Client: Which surface of the target does this antibody Fv cover? The target is a CASTOR ACT domain-containing protein from Gammaproteobacteria.

Target: MSKQTLQLHSTEFTIHSLDAVHNWLALEVVGPLGFSLTGIMANISGVLAKANISIFAISTYDTDYVLVKKQAINDAIKSLKKDGYNVIGDSL

Starting design: VH: QVQLVQSGAEVKKPGESVKVSCKASGYNFRYYYIHWVRQAPGQGLEWMGWILAYDDDTQYNEKFKGRVTITADKSTSTAYMELSSLRSEDTAVYYCARMTYRDHYWGQGTTVTVSS VL: DIQMTQSPSSLSASVGDRVTITCKASQNVDDALAWYQQKPGKAPKLLISSASRLRSGVPSRFSGSGSGTDFTLTISSLQPEDFATYFCQQLYSYPLTFGQGTKVEIK

Consultant: It covers a strand and loop running from target Glu28 to Ser36, the start of the following helix, a loop around Asp62, and stretches near both termini. Numbering is sequential along each chain, with no antibody scheme applied. Every structure and outcome here is a computed prediction, plausible but unverified by measurement.

Client: Suppose we introduce heavy-chain Met99 to Ile and light-chain Tyr94 to His. What happens to binding?

Consultant: Predicted binding decreases. Met99 in CDR-H3 and Tyr94 in CDR-L3 both rest against target Leu33, and Tyr94 hydrogen-bonds to the target's Pro32 backbone. Ile99 keeps no stable contact, and His94 only grazes Leu33. Uncovering that leucine probably hurts, though either swap could be responsible. The starting design remains the baseline.

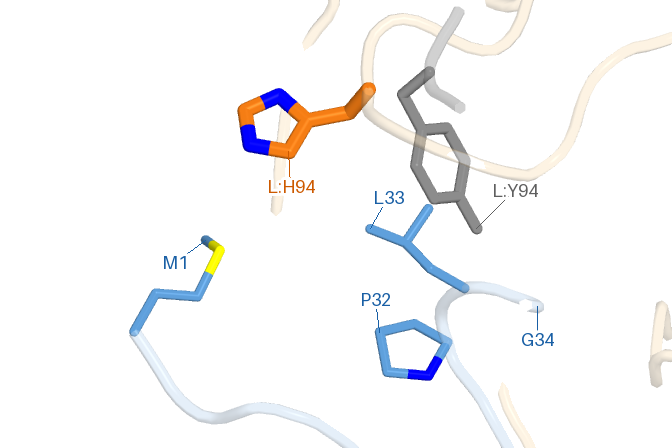
Light-chain Tyr94 to His near target Pro32 and Leu33, with the old side chain gray, the new one orange and target residues blue. Dashes in these pictures mark polar contacts in a single prediction; the description keeps to bonds found in a majority of the models.

Client: Is heavy-chain Tyr54 to His with light-chain Tyr94 to Phe a neutral change?

Consultant: No, it is predicted to be beneficial. His54 in CDR-H2 lies against target Ile88, as the tyrosine did. Phe94 gives up the hydrogen bond but packs against both target Pro32 and Leu33. A nonpolar ring plausibly suits those nonpolar neighbors, although neither swap can take sole credit. Both enter the baseline.

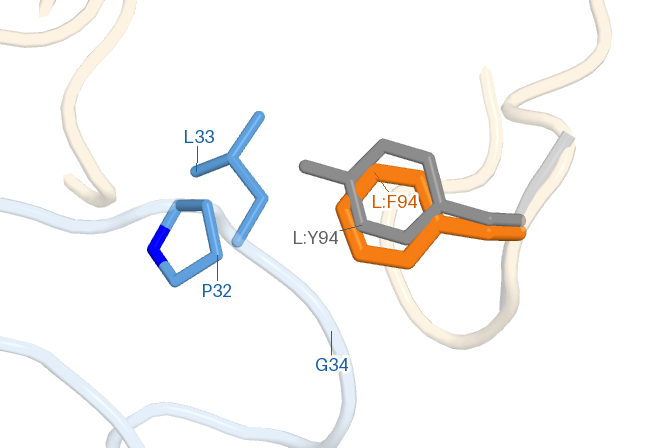
Light-chain Tyr94 to Phe beside target Pro32, Leu33 and Gly34.

Client: True or false: the mutant with heavy-chain Tyr31 to Ala and Tyr101 to Pro binds less tightly than the baseline.

Consultant: True, far less tightly in the prediction. Tyr31 in CDR-H1 spans target Gln7, Ile88, Gly89 and Asp90, hydrogen-bonding to the last; alanine reaches only Gln7. Tyr101 in CDR-H3 lies among target Val29, Leu33, Leu37 and Ile40, and proline keeps only Val29 of those. New hydrogen bonds elsewhere apparently cannot replace two large rings.

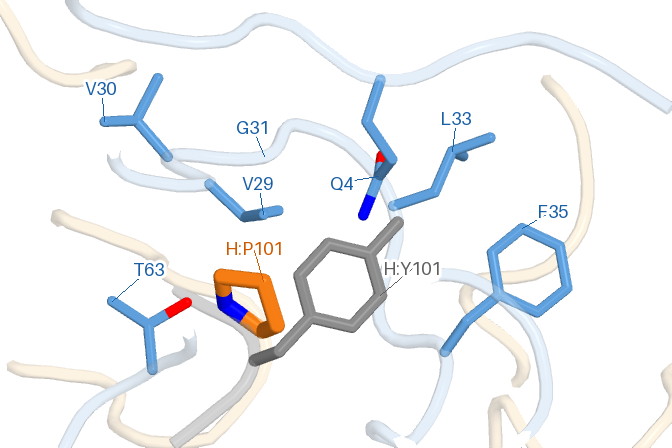
Heavy-chain Tyr101 to Pro near target Val29, Val30, Gly31 and Leu33.

Client: Is light-chain Asp30 to Tyr with Tyr92 to Thr worth pursuing?

Consultant: No, it is expected to bind worse. Asp30 in CDR-L1 hydrogen-bonds to target Ser36, whereas tyrosine merely leans on it. Thr92 in CDR-L3 preserves the backbone hydrogen bond and packing with target Phe35. The missing Ser36 bond may matter, as may threonine's smaller surface.

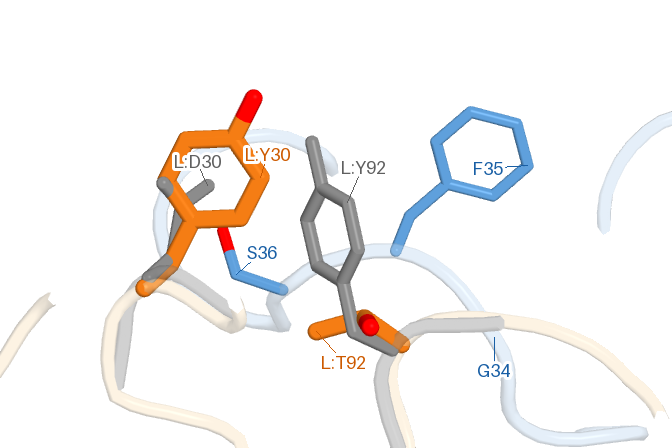
Light-chain Tyr92 to Thr and Asp30 to Tyr beside target Gly34, Phe35 and Ser36.

Client: Does the heavy-chain Tyr33 to Arg mutant lose affinity?

Consultant: Yes, the predicted loss is large. Tyr33 in CDR-H1 hydrogen-bonds to target Thr5 and lies across Val30, Gly31 and Pro32. With arginine, no reliable binding arrangement emerges, so its contacts are unknown. A flexible, charged chain is presumably a poor substitute for a flat ring on this uncharged patch.

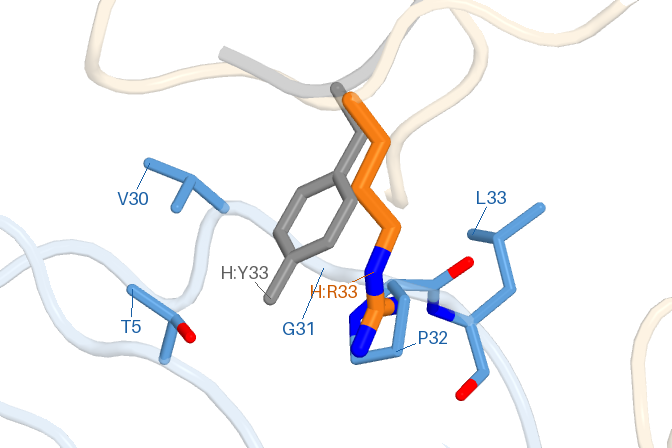
Heavy-chain Tyr33 to Arg, laid onto the earlier design's pose, near target Thr5, Val30, Gly31 and Pro32.

Client: Is heavy-chain Tyr33 to Ala a poorer binder than the baseline?

Consultant: Yes, it is modelled as much poorer. Alanine touches only target Pro32, and neighboring heavy-chain Tyr32 loses its packing against target Gln7 and Glu28. No charge is introduced here, so losing the tyrosine's bulk and hydroxyl seems damaging in itself.

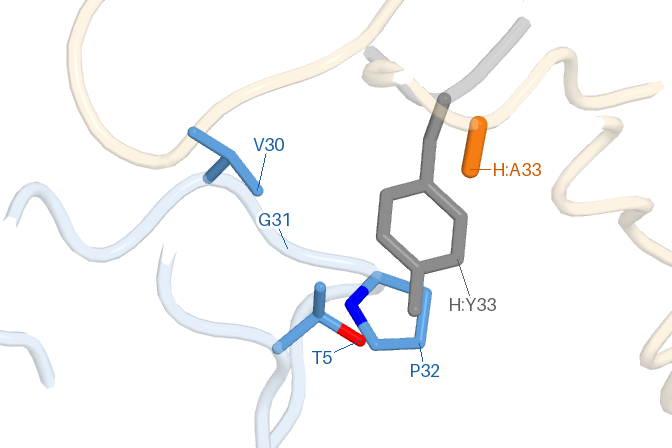
Heavy-chain Tyr33 to Ala beside target Thr5, Val30, Gly31 and Pro32.

Client: What happens with heavy-chain Tyr33 to Glu and light-chain Tyr92 to Trp?

Consultant: Computed binding drops sharply. Glu33 touches target Pro32 and hydrogen-bonds to the Leu33 backbone, but abandons Thr5, Val30 and Gly31. Trp92 shifts to target Ser36, losing both the packing and the backbone bond with Phe35. Either could contribute, though the other mutants at heavy-chain 33 suggest that removing that tyrosine is enough.

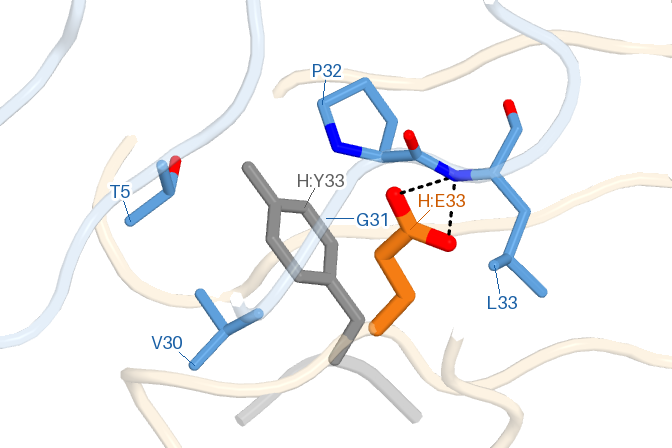
Heavy-chain Tyr33 to Glu near target Thr5, Pro32 and Leu33.

Client: Is heavy-chain Thr100 to Met neutral for binding?

Consultant: No, the prediction is an improvement. Thr100 in CDR-H3 only brushes the target, while the longer methionine settles against target Val30, Asp62 and Thr63. Heavy-chain Tyr101 trades its bond to target Gly34 for a backbone bond with Asp62, and heavy-chain Arg102 gains bonds to target Ser59 and Thr60. Heavy-chain Asp103 also escapes an unfavorable charge pairing with target Asp62. Methionine probably fills spare room and reseats the loop. It joins the baseline.

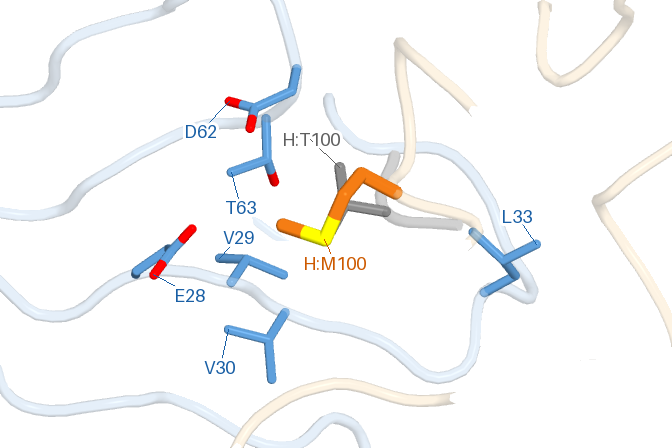
Heavy-chain Thr100 to Met among target Val30, Leu33, Asp62 and Thr63.

Client: True or false: heavy-chain Leu52 to Lys with Tyr101 to Arg binds less tightly than the baseline.

Consultant: True, and by a wide predicted margin. Leu52 in CDR-H2 rests on target Thr5, and Tyr101 occupies the hydrophobic patch around target Leu33, Leu37 and Ile40. The mutant has no dependable pose. Putting charges at two packing positions could explain that, but their effects cannot be separated.

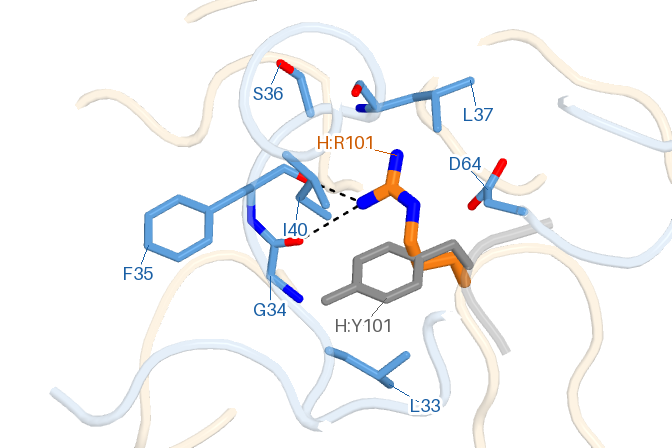
Heavy-chain Tyr101 to Arg near target Leu33, Leu37, Ile40 and Asp64.

Client: Is light-chain Arg53 to Tyr worth pursuing?

Consultant: Not for binding, which is predicted to be about unchanged. Arg53 in CDR-L2 packs against target Tyr61 and hydrogen-bonds to its backbone, while the new tyrosine hardly reaches it. That contact appears to contribute little. The baseline keeps arginine.

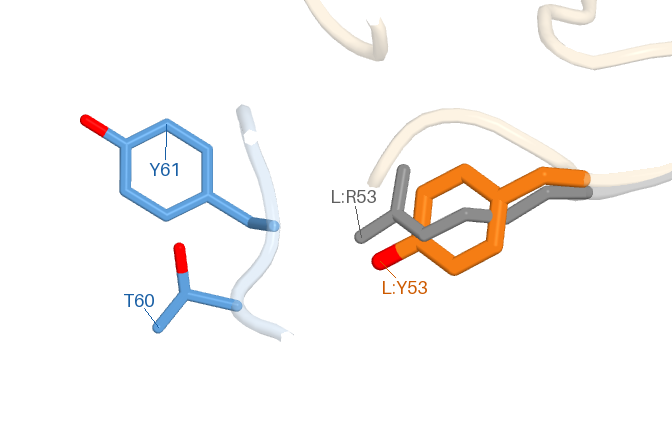
Light-chain Arg53 to Tyr beside target Thr60 and Tyr61.

Client: Does heavy-chain Tyr101 to Lys with Asp103 to Ser lose affinity?

Consultant: Yes, predicted affinity falls. Lys101 forms a salt bridge with target Asp64 and keeps Leu37, but leaves Val29, Gly31, Leu33 and Ile40. Ser103, also in CDR-H3, gains a hydrogen bond to target Asp62 and loses Tyr61. Heavy-chain His35 and Met99 come away from target Leu33 too. The polar gains seem insufficient to repay the lost hydrophobic packing.

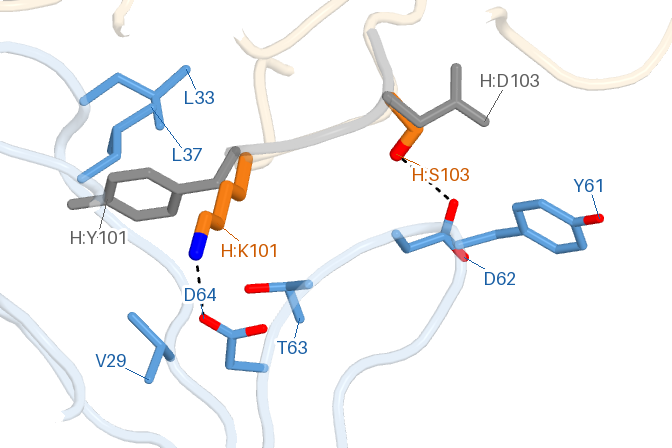
Heavy-chain Tyr101 to Lys and Asp103 to Ser near target Leu37, Asp62 and Asp64.

Client: Is heavy-chain Arg98 to His a poorer binder than the baseline?

Consultant: No, it is computed to be roughly equivalent. Arg98, at the base of CDR-H3, makes a salt bridge with target Asp62, and histidine holds no lasting contact. The contacts do not explain why this costs so little; perhaps water competes well for those charges. Arg98 stays.

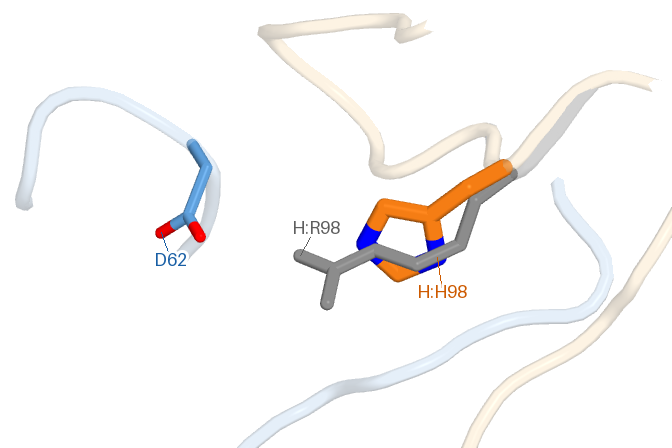
Heavy-chain Arg98 to His near target Asp62.

Client: Suppose we introduce heavy-chain Tyr101 to Pro by itself. What happens?

Consultant: Binding is predicted to decrease. Proline contacts only target Leu37 and Thr63, losing the rest of the hydrophobic patch and the bonds to the Leu33 and Asp62 backbones. It lacks both the tyrosine's reach and a backbone NH. This isolates a cost at position 101, though the baseline has changed since the larger drop seen alongside heavy-chain Tyr31 to Ala.

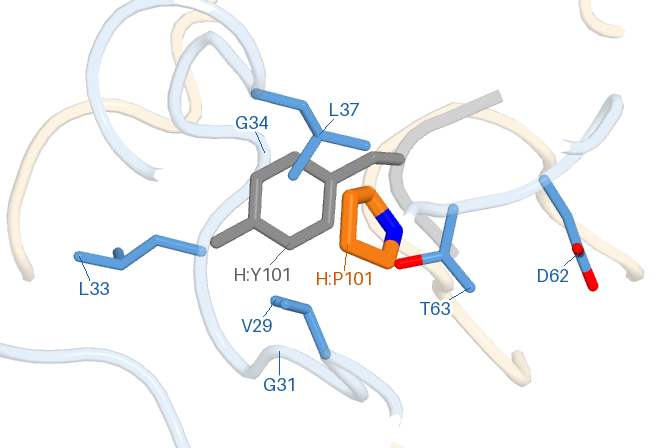
Heavy-chain Tyr101 to Pro near target Val29, Leu33, Leu37 and Thr63.

Client: Is heavy-chain Tyr33 to Leu with light-chain Phe94 to Gln a neutral change?

Consultant: No, it is predicted to be strongly detrimental. Leucine still covers target Val30, Gly31 and Pro32, but loses Thr5 altogether. Gln94 replaces packing on target Pro32 and Leu33 with a hydrogen bond to the Leu33 backbone. Both aromatic rings around Pro32 disappear together, so leucine's own share of the loss is uncertain.

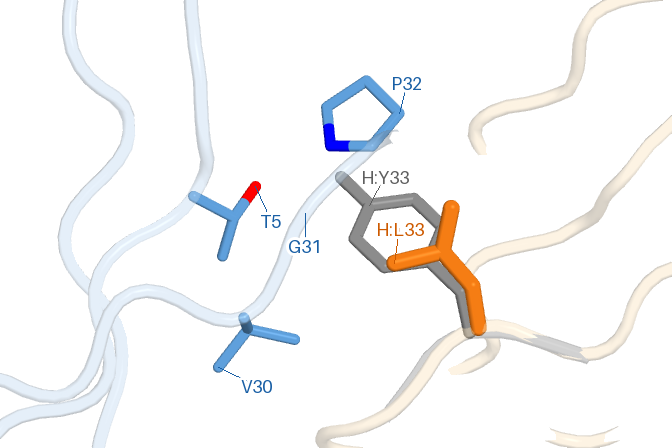
Heavy-chain Tyr33 to Leu beside target Thr5, Val30, Gly31 and Pro32.

Client: True or false: heavy-chain Tyr101 to Ala with light-chain Asp30 to Asn binds less tightly than the baseline.

Consultant: True, modelled binding is much weaker. Ala101 touches only target Gly34, and Asn30 no longer holds target Ser36. Heavy-chain Asp103 again sits unfavorably near target Asp62. The vacated hydrophobic patch is a likely cause, though the light-chain swap may add to it.

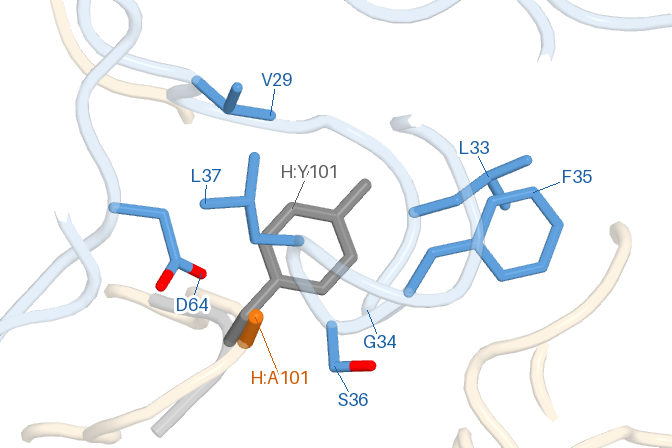
Heavy-chain Tyr101 to Ala near target Leu33, Gly34 and Leu37.

Client: Is heavy-chain Tyr31 to Ile with Tyr101 to Asn worth pursuing?

Consultant: No, it is expected to bind far worse. Ile31 retains target Gln7 and Ile88 but loses Gly89 and the hydrogen bonds to Asp90. Asn101 contacts target Gly34 and bonds to the Phe35 backbone, leaving the hydrophobic residues behind. A small polar amide seems ill suited there, and the cost of changing Tyr31 is again not isolated.

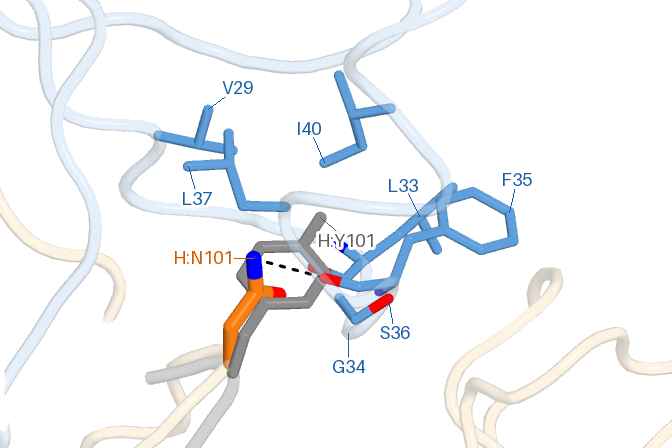
Heavy-chain Tyr101 to Asn near target Leu33, Gly34, Phe35 and Leu37.

Client: Does heavy-chain Leu52 to Gly lose affinity?

Consultant: Yes, a great deal in the prediction. Leucine's only steady partner is target Thr5, yet the glycine mutant yields no trustworthy pose. That modest contact hardly explains such a loss. Leucine may also brace CDR-H2 or nearby binder side chains, which glycine could not do.

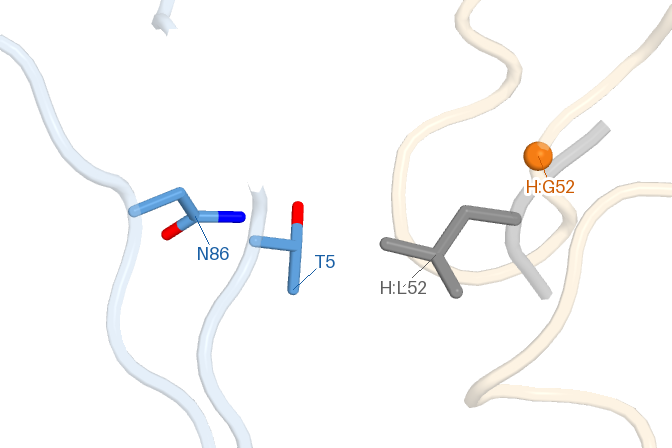
Heavy-chain Leu52 to Gly near target Thr5 and Asn86.

Client: Is light-chain Tyr92 to Leu a poorer binder than the baseline?

Consultant: No, predicted binding is about equal. Leucine keeps the backbone hydrogen bond and packing with target Phe35 and also touches Ser36, while a few contacts elsewhere come and go. An aromatic ring therefore seems unnecessary here. The baseline retains tyrosine.

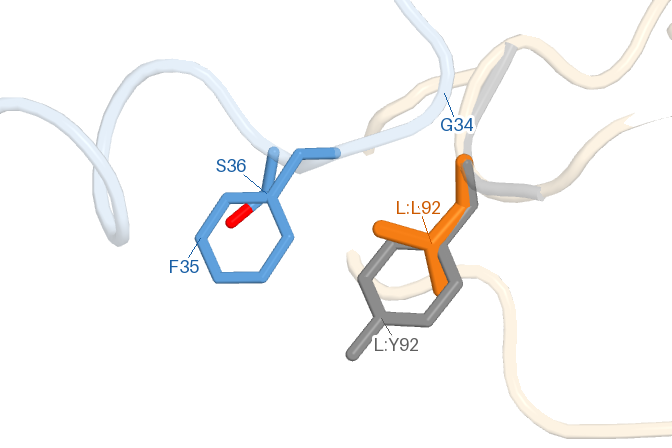
Light-chain Tyr92 to Leu beside target Gly34, Phe35 and Ser36.

Client: Which design comes out best overall?

Consultant: The one carrying heavy-chain Tyr54 to His, heavy-chain Thr100 to Met and light-chain Tyr94 to Phe. It is predicted to bind better than the starting design, with a confidently modelled interface.

Final design: VH: QVQLVQSGAEVKKPGESVKVSCKASGYNFRYYYIHWVRQAPGQGLEWMGWILAHDDDTQYNEKFKGRVTITADKSTSTAYMELSSLRSEDTAVYYCARMMYRDHYWGQGTTVTVSS VL: DIQMTQSPSSLSASVGDRVTITCKASQNVDDALAWYQQKPGKAPKLLISSASRLRSGVPSRFSGSGSGTDFTLTISSLQPEDFATYFCQQLYSFPLTFGQGTKVEIK

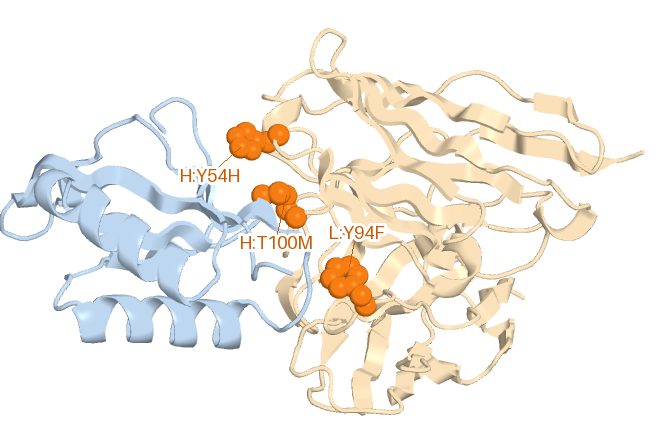
The final complex, with the target pale blue, the binder pale orange and side chains that differ from the start as orange spheres.

Client: What does this target want from a binder?

Consultant: The predictions favor large, uncharged side chains around the target's Val29 to Leu33 stretch. Heavy-chain 33 favors tyrosine, with its ring over target Pro32 and a hydrogen bond to Thr5. Heavy-chain 101 favors tyrosine against target Leu33, Leu37 and Ile40. Heavy-chain 100 benefits from methionine's reach, and heavy-chain 52 is best left as leucine.

Evidence from paired swaps is less direct, but supports light-chain Phe94 with heavy-chain His54, and keeping heavy-chain Tyr31, heavy-chain Met99 and light-chain Asp30. Light-chain 92 accepts leucine with its backbone bond to target Phe35 intact, while light-chain 53 and heavy-chain 98 each tolerate losing a polar contact.

The predictions argue against small or charged replacements for the central tyrosines, against glycine at heavy-chain 52, and against giving up hydrophobic packing for a new hydrogen bond or salt bridge.